User: The target is a DUF2007 domain-containing protein from Alphaproteobacteria, possibly just one domain: MHTVLTTNDPVKLSYAQALLTDSGIESVVADGFTSVVEGSLGILPRRLMVLHEDGEAALGLLRDAGIVTP

The starting design is a 75-residue minibinder: HNRLYRELKRVIREVKRAIRGADRKSRRILRAMYRTIEQILQEIKEHGYSKEEKDYLIEQLIKHAEKFLKRVKSQ

Backbone model:
Amino acid sequence: MHTVLTTNDPVKLSYAQALLTDSGIESVVADGFTSVVEGSLGILPRRLMVLHEDGEAALGLLRDAGIVTP
Amino acid sequence: HNRLYRELKRVIREVKRAIRGADRKSRRILRAMYRTIEQILQEIKEHGYSKEEKDYLIEQLIKHAEKFLKRVKSQ
């Protein structure tokens, strides 16, 4: 598994995952269930992870969308 | 309360309208934002978020959607 984004912004995270899904790349959110519980919105970072073989393609898509820096 | 939802509705209409006129790359970005709005709104329905948490999420949705709309216009 490869981490392609670490963020505490729930909208950015959801948007990044939606973009990958639309492009046919499977992803999982690490620590996602912990941050939804309470009072942790916008504070605890979560990681968007993809299969190792998808890492370059996923980063390319996220960069093109302006989500991650080159 | 009611004002944030009105602002969100207007932004949603702008995103939908922009999708029709966008090039292929911009359309992909805007569709992902539209899906994000739907997903976050569904999460608000399903989870017992406080009023402050709901307002935060809606404000963040508006902020991100407006940023993408502005980016698409400026390219």

How does it sit on the target?

Advisor: Every structure and binding effect here is computed, not measured. The binder's second and third helices lie against the target helix running from P10 to S23. On binder helix 2, A32, M33 and T36 gather around target Y15, and R35 forms a salt bridge with target D22. On helix 3, Q60, L61 and H64 surround target V11.

User: Does the binder bind the target better with E53->Y+Q60->L?

Advisor: Yes, it is predicted to bind better. Both mutations are on helix 3. Y53 touches target L41, as the glutamate does. Q60 meets only target V11, whereas L60 covers D9, P10 and V11. Leucine plausibly suits this largely nonpolar patch, though neither mutation is tested alone. This candidate becomes the template, the design that further mutations build on and are compared with.

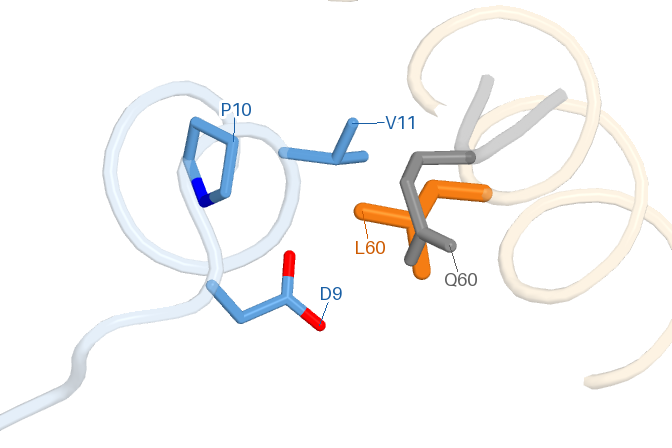
Q60->L beside target D9, P10 and V11, with the old side chain gray, the new one orange and target residues blue. In every panel, a dashed line is a polar contact in that particular model; a bond that most other predictions lack is treated as absent in the text.

User: Verdict on A32->Y+R35->G?

Advisor: Strongly detrimental, by prediction. In the template, A32 sits against target Y15, A18 and L19, and R35 pairs with target D22. The candidate cannot be placed reliably. Tyrosine may be too large for that site, while glycine removes the charge and may loosen helix 2.

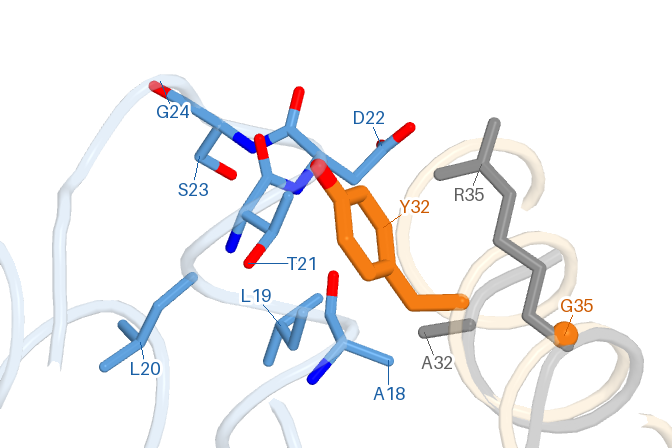
A32->Y+R35->G laid onto the template's pose, near target A18, L19 and D22.

User: Should I expect R28->H+Q39->T to boost binding?

Advisor: No, expect essentially no change. On helix 2, H28 keeps the arginine's contact with target L19, reaches D22 and hydrogen bonds to S23. The shorter T39 gives up the glutamine's hydrogen bond to target S14. Gain and loss may cancel, and the template stays.

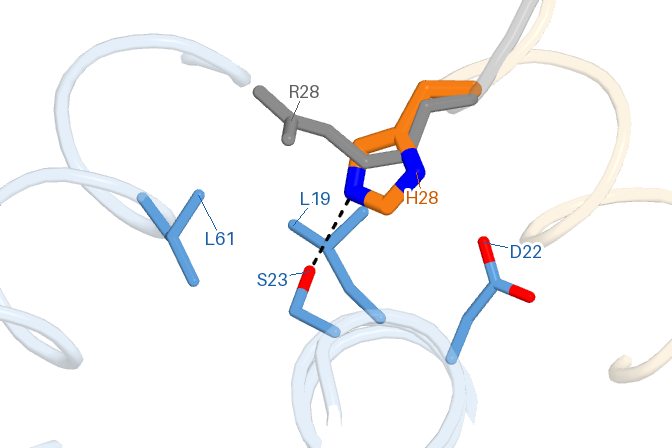
R28->H with target L19, D22, S23 and L61.

User: What is the net effect on binding when the template takes L57->V?

Advisor: A predicted net loss. L57 on helix 3 rests on target P10, while the shorter valine only grazes V11. Binder K25 and I40 gain contacts, but T36 and Q39 lose their hydrogen bonds to the target, suggesting that leucine's reach helps seat the helices.

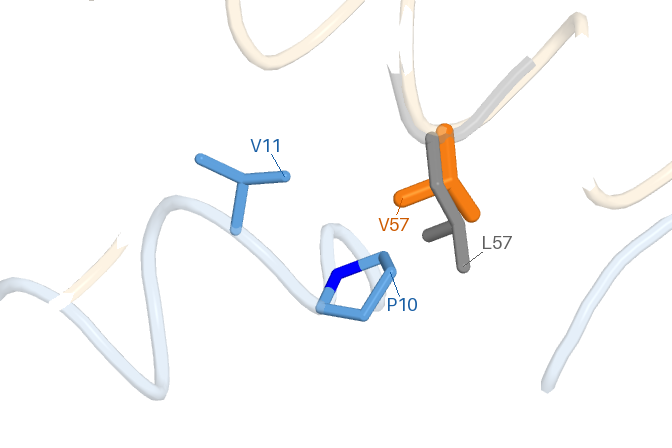
L57->V beside target P10 and V11.

User: Explain how G21->T changes binding.

Advisor: It leaves predicted binding about as is. Neither residue makes a stable target contact from this spot on helix 1, so the template keeps its glycine.

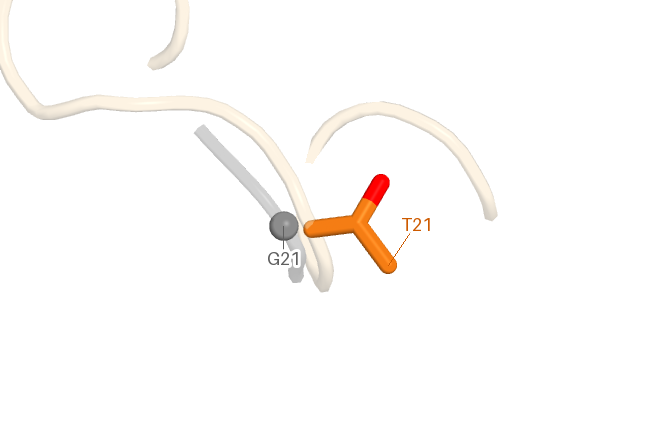
G21->T, with no target residue near enough to draw.

User: Should M33->W+F68->M be considered a gain-of-binding candidate?

Advisor: No, it is predicted to lose binding. W33 adds target V11 to the methionine's Y15 contact, while on helix 3, M68 keeps target Y15 but loses A65. Elsewhere, binder K25 gains a salt bridge, R31 loses one, and T36 loses its hydrogen bond. The bulky tryptophan may shift helix 2, but either mutation could be responsible.

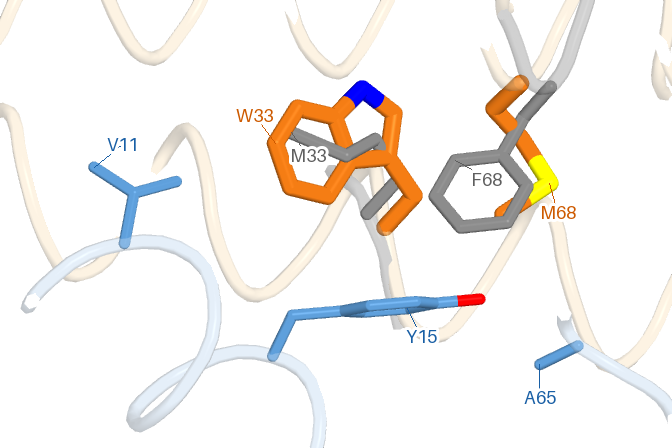
M33->W+F68->M with target V11, Y15 and A65.

User: Does the binder do better with I40->S+F68->W?

Advisor: No, predicted binding is far worse, with no dependable pose. In the template, I40 on helix 2 brushes target P10, V11 and S14, and F68 lies against target Y15 and A65. Serine may leave a gap, or tryptophan may crowd its site.

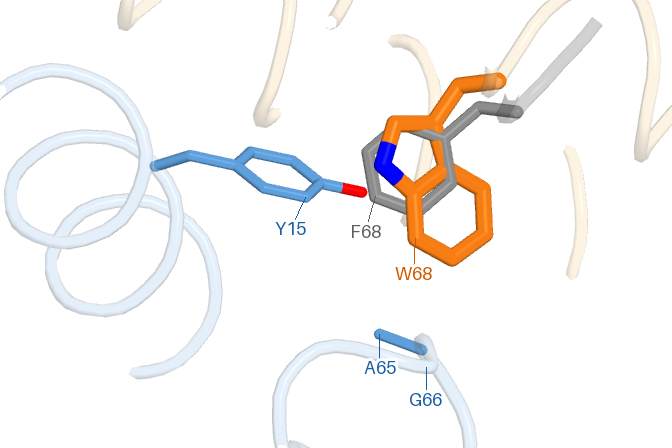
F68->W near target Y15, A65 and G66.

User: Verdict on R28->N+L60->I?

Advisor: Detrimental, as modelled. R28 lies on target L19 and L60 covers target D9 to V11, but the candidate's placement is too uncertain to give new contacts. Asparagine may lack the reach, and isoleucine, which branches close to the backbone, may fit the helix less well than leucine.

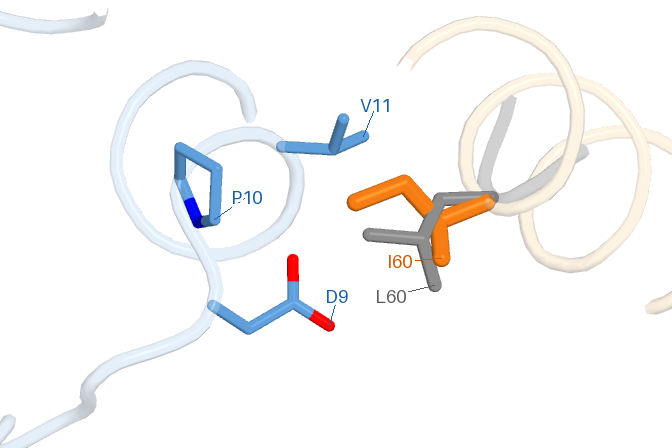
L60->I beside target D9, P10 and V11.

User: Should I expect I40->H+K73->R to boost binding?

Advisor: Yes, a boost is predicted. Where isoleucine only skims the surface, H40 settles against target P10, V11 and S14 and hydrogen bonds to S14. Binder Y56 regains target P10, although R31, T36 and Q39 lose polar contacts. Position 73 on helix 3 has no lasting target contact either way, so histidine is the likelier contributor, though it is not isolated. Both mutations enter the template.

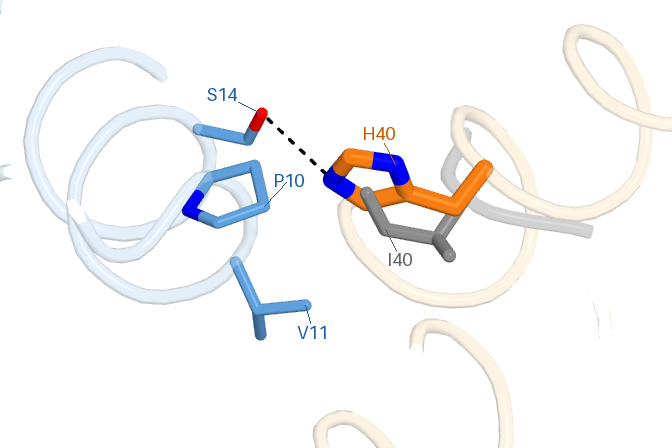
I40->H with target P10, V11 and S14.

User: What is the net effect of L60->F+L61->F?

Advisor: A large net loss in predicted binding. Both leucines touch target V11, and L60 also covers target D9 and P10. No clear binding arrangement emerges with the phenylalanines, perhaps because two rigid rings overfill this patch.

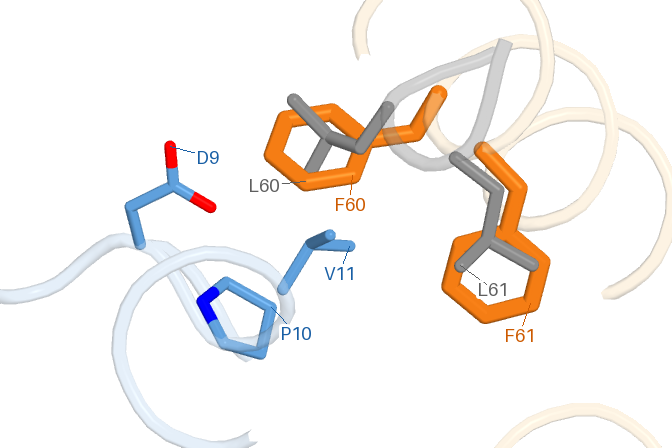
L60->F+L61->F beside target D9, P10 and V11.

User: Briefly, how does A32->F+R71->K change binding?

Advisor: It sharply erodes predicted binding and leaves the pose unresolved. A ring again replaces the small alanine facing target Y15, A18 and L19, which suggests crowding. Lysine may also fail to reproduce the hydrogen bonds from R71, on helix 3, to the backbone of target D64 and A65.

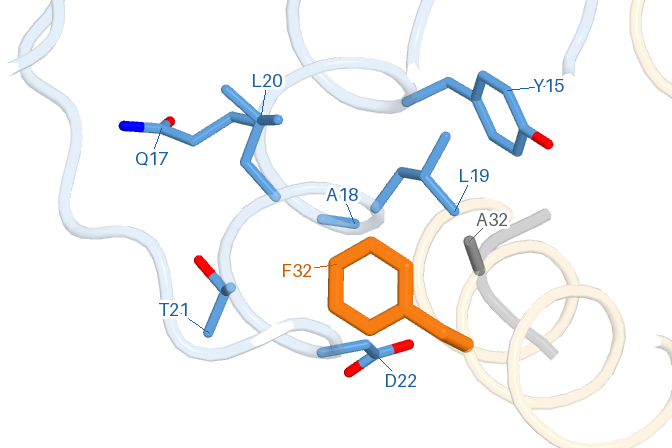
A32->F laid onto the template's pose, near target Y15, A18 and L19.

User: Is R35->H+R71->V a gain-of-binding candidate?

Advisor: No, it is predicted to lose heavily, and its new contacts cannot be established. It removes two long, charged side chains, one paired with target D22 and the other bonded to the backbone of target D64 and A65. The shorter replacements may not span those gaps, but their separate costs are unknown.

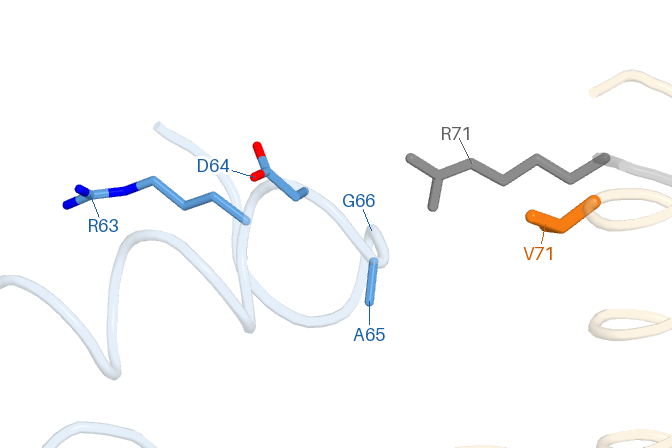
R71->V laid onto the template's pose, near target R63, D64, A65 and G66.

User: Does the binder bind better with T36->G?

Advisor: No, far worse in the prediction, with no trustworthy pose. T36 sits in the middle of helix 2 against target S14 and Y15. This single mutation shows that the position matters, probably because glycine both removes that packing and makes the helix more flexible.

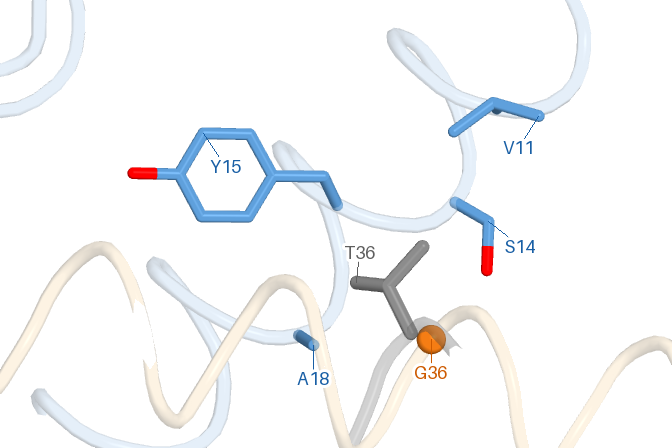
T36->G with target V11, S14, Y15 and A18.

User: Verdict on R28->G+H40->N?

Advisor: Predicted to be strongly detrimental, with the binder's position left uncertain. Glycine removes the side chain that rests on target L19. Asparagine can form hydrogen bonds, but may not reach target S14 or cover P10 and V11 as the histidine ring does.

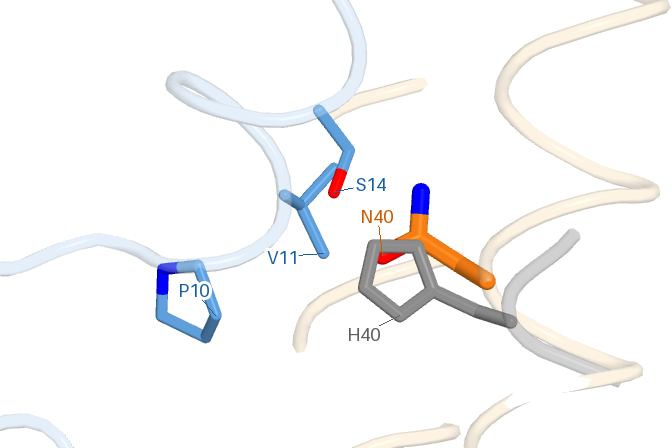
H40->N laid onto the template's pose, near target P10, V11 and S14.

User: Should I expect a boost from I29->L+A32->S?

Advisor: No, expect a steep decline. I29 on helix 2 touches target A65 and hydrogen bonds through its backbone to target Y15. The candidate has no convincing pose to compare. Leucine may alter that fit, or serine's hydroxyl may be poorly tolerated in the nonpolar site that A32 fills.

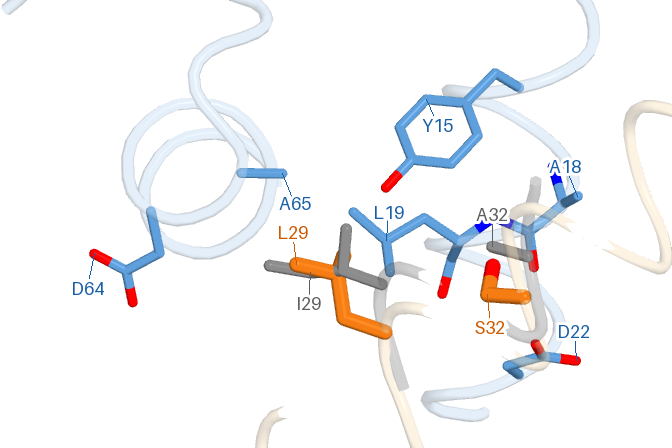
I29->L+A32->S laid onto the template's pose, near target Y15, A18, L19 and A65.

User: What is the net effect of giving the template F68->A?

Advisor: A large net gain in predicted binding. F68 presses on target Y15, which alanine scarcely reaches. Binder R71 trades its hydrogen bond to the backbone of target A65 for one to R63 and adds contact with G66, while binder I29 loses its bond to target Y15. Removing the ring may let helix 3 settle more comfortably. This candidate becomes the template.

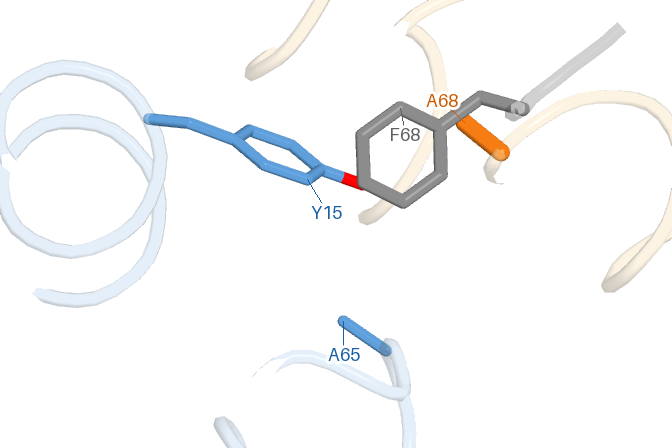
F68->A beside target Y15 and A65.

User: How does M33->W+R35->K change binding?

Advisor: It greatly erodes computed binding. W33 again touches target V11 as well as Y15, but K35 loses the salt bridge to target D22, and binder A32 loses target A18. Either tryptophan's bulk or the missing charge pair could account for it.

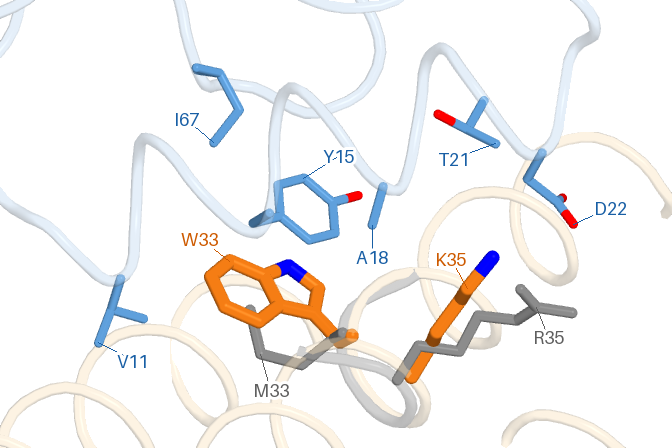
M33->W+R35->K with target V11, Y15, A18 and D22.

User: Should R35->K+R71->T count as a gain-of-binding candidate?

Advisor: No, predicted binding is about neutral, and the template stays. K35 gives up target D22 and only grazes A18. T71 keeps target A65 but loses G66 and the backbone hydrogen bonds. Those arginine contacts thus appear dispensable in this template, which points toward W33 as the main problem in the previous candidate.

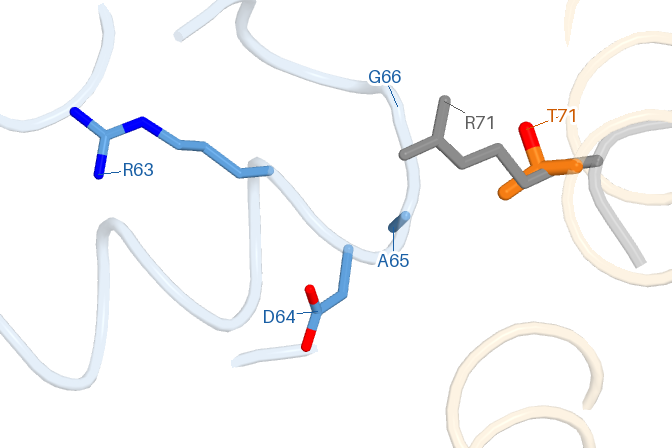
R71->T near target R63, D64, A65 and G66.

User: Does the binder bind better with R31->M?

Advisor: No, it is predicted to bind about the same. Either side chain only skims target D22 from the edge of helix 2. Binder I29 regains its bond to target Y15 and binder R28 loses target L19, to no net benefit. The mutation is not kept.

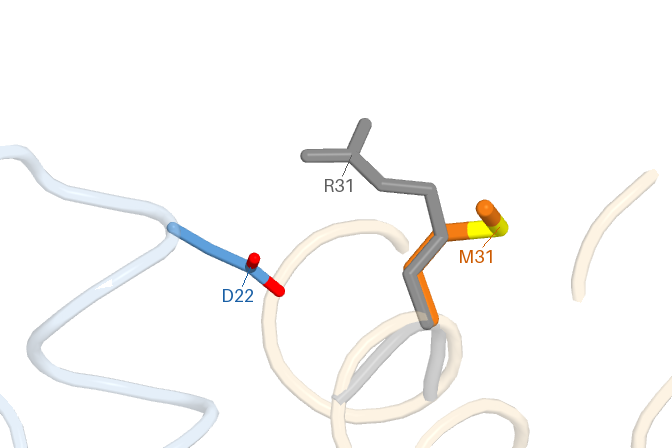
R31->M beside target D22.

User: Which design comes out best overall?

Advisor: The one carrying I40->H+E53->Y+Q60->L+F68->A+K73->R, which has a confidently modelled interface and is predicted to bind far better than the start. Its sequence is: HNRLYRELKRVIREVKRAIRGADRKSRRILRAMYRTIEQHLQEIKEHGYSKEYKDYLIELLIKHAEKALKRVRSQ

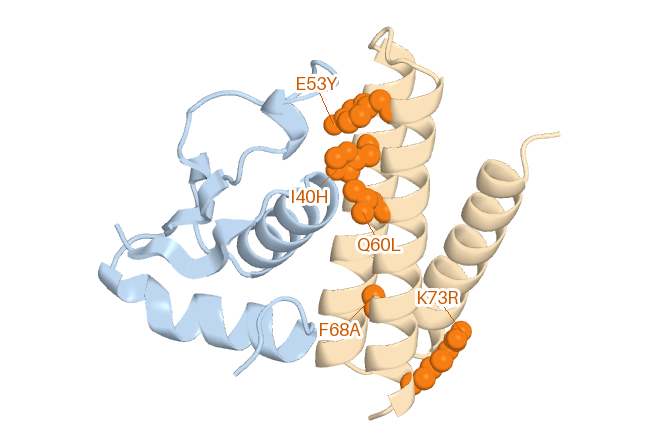
The whole final complex, with the target pale blue, the binder pale orange and side chains that differ from the start as orange spheres.

User: What does this target want from a binder?

Advisor: The predictions favor two helices fitted closely around target P10, V11, S14 and Y15. On binder helix 2, they favor a small, nonpolar A32, threonine's packing at 36, and a histidine at 40 that both packs and hydrogen bonds to target S14. On helix 3, they favor leucines at 57, 60 and 61 and a small alanine at 68. Binder K25, R35 and K63 pair with target D64, D22 and D9 respectively, though the R35 bridge appears dispensable.

The predictions argue against large rings at binder positions 32, 33, 60, 61 and 68, glycine along the contact face of helix 2, and shortening L57. The evidence is firmest at 36, 57 and 68, where single mutations isolate the effect; the other preferences are inferred from paired mutations.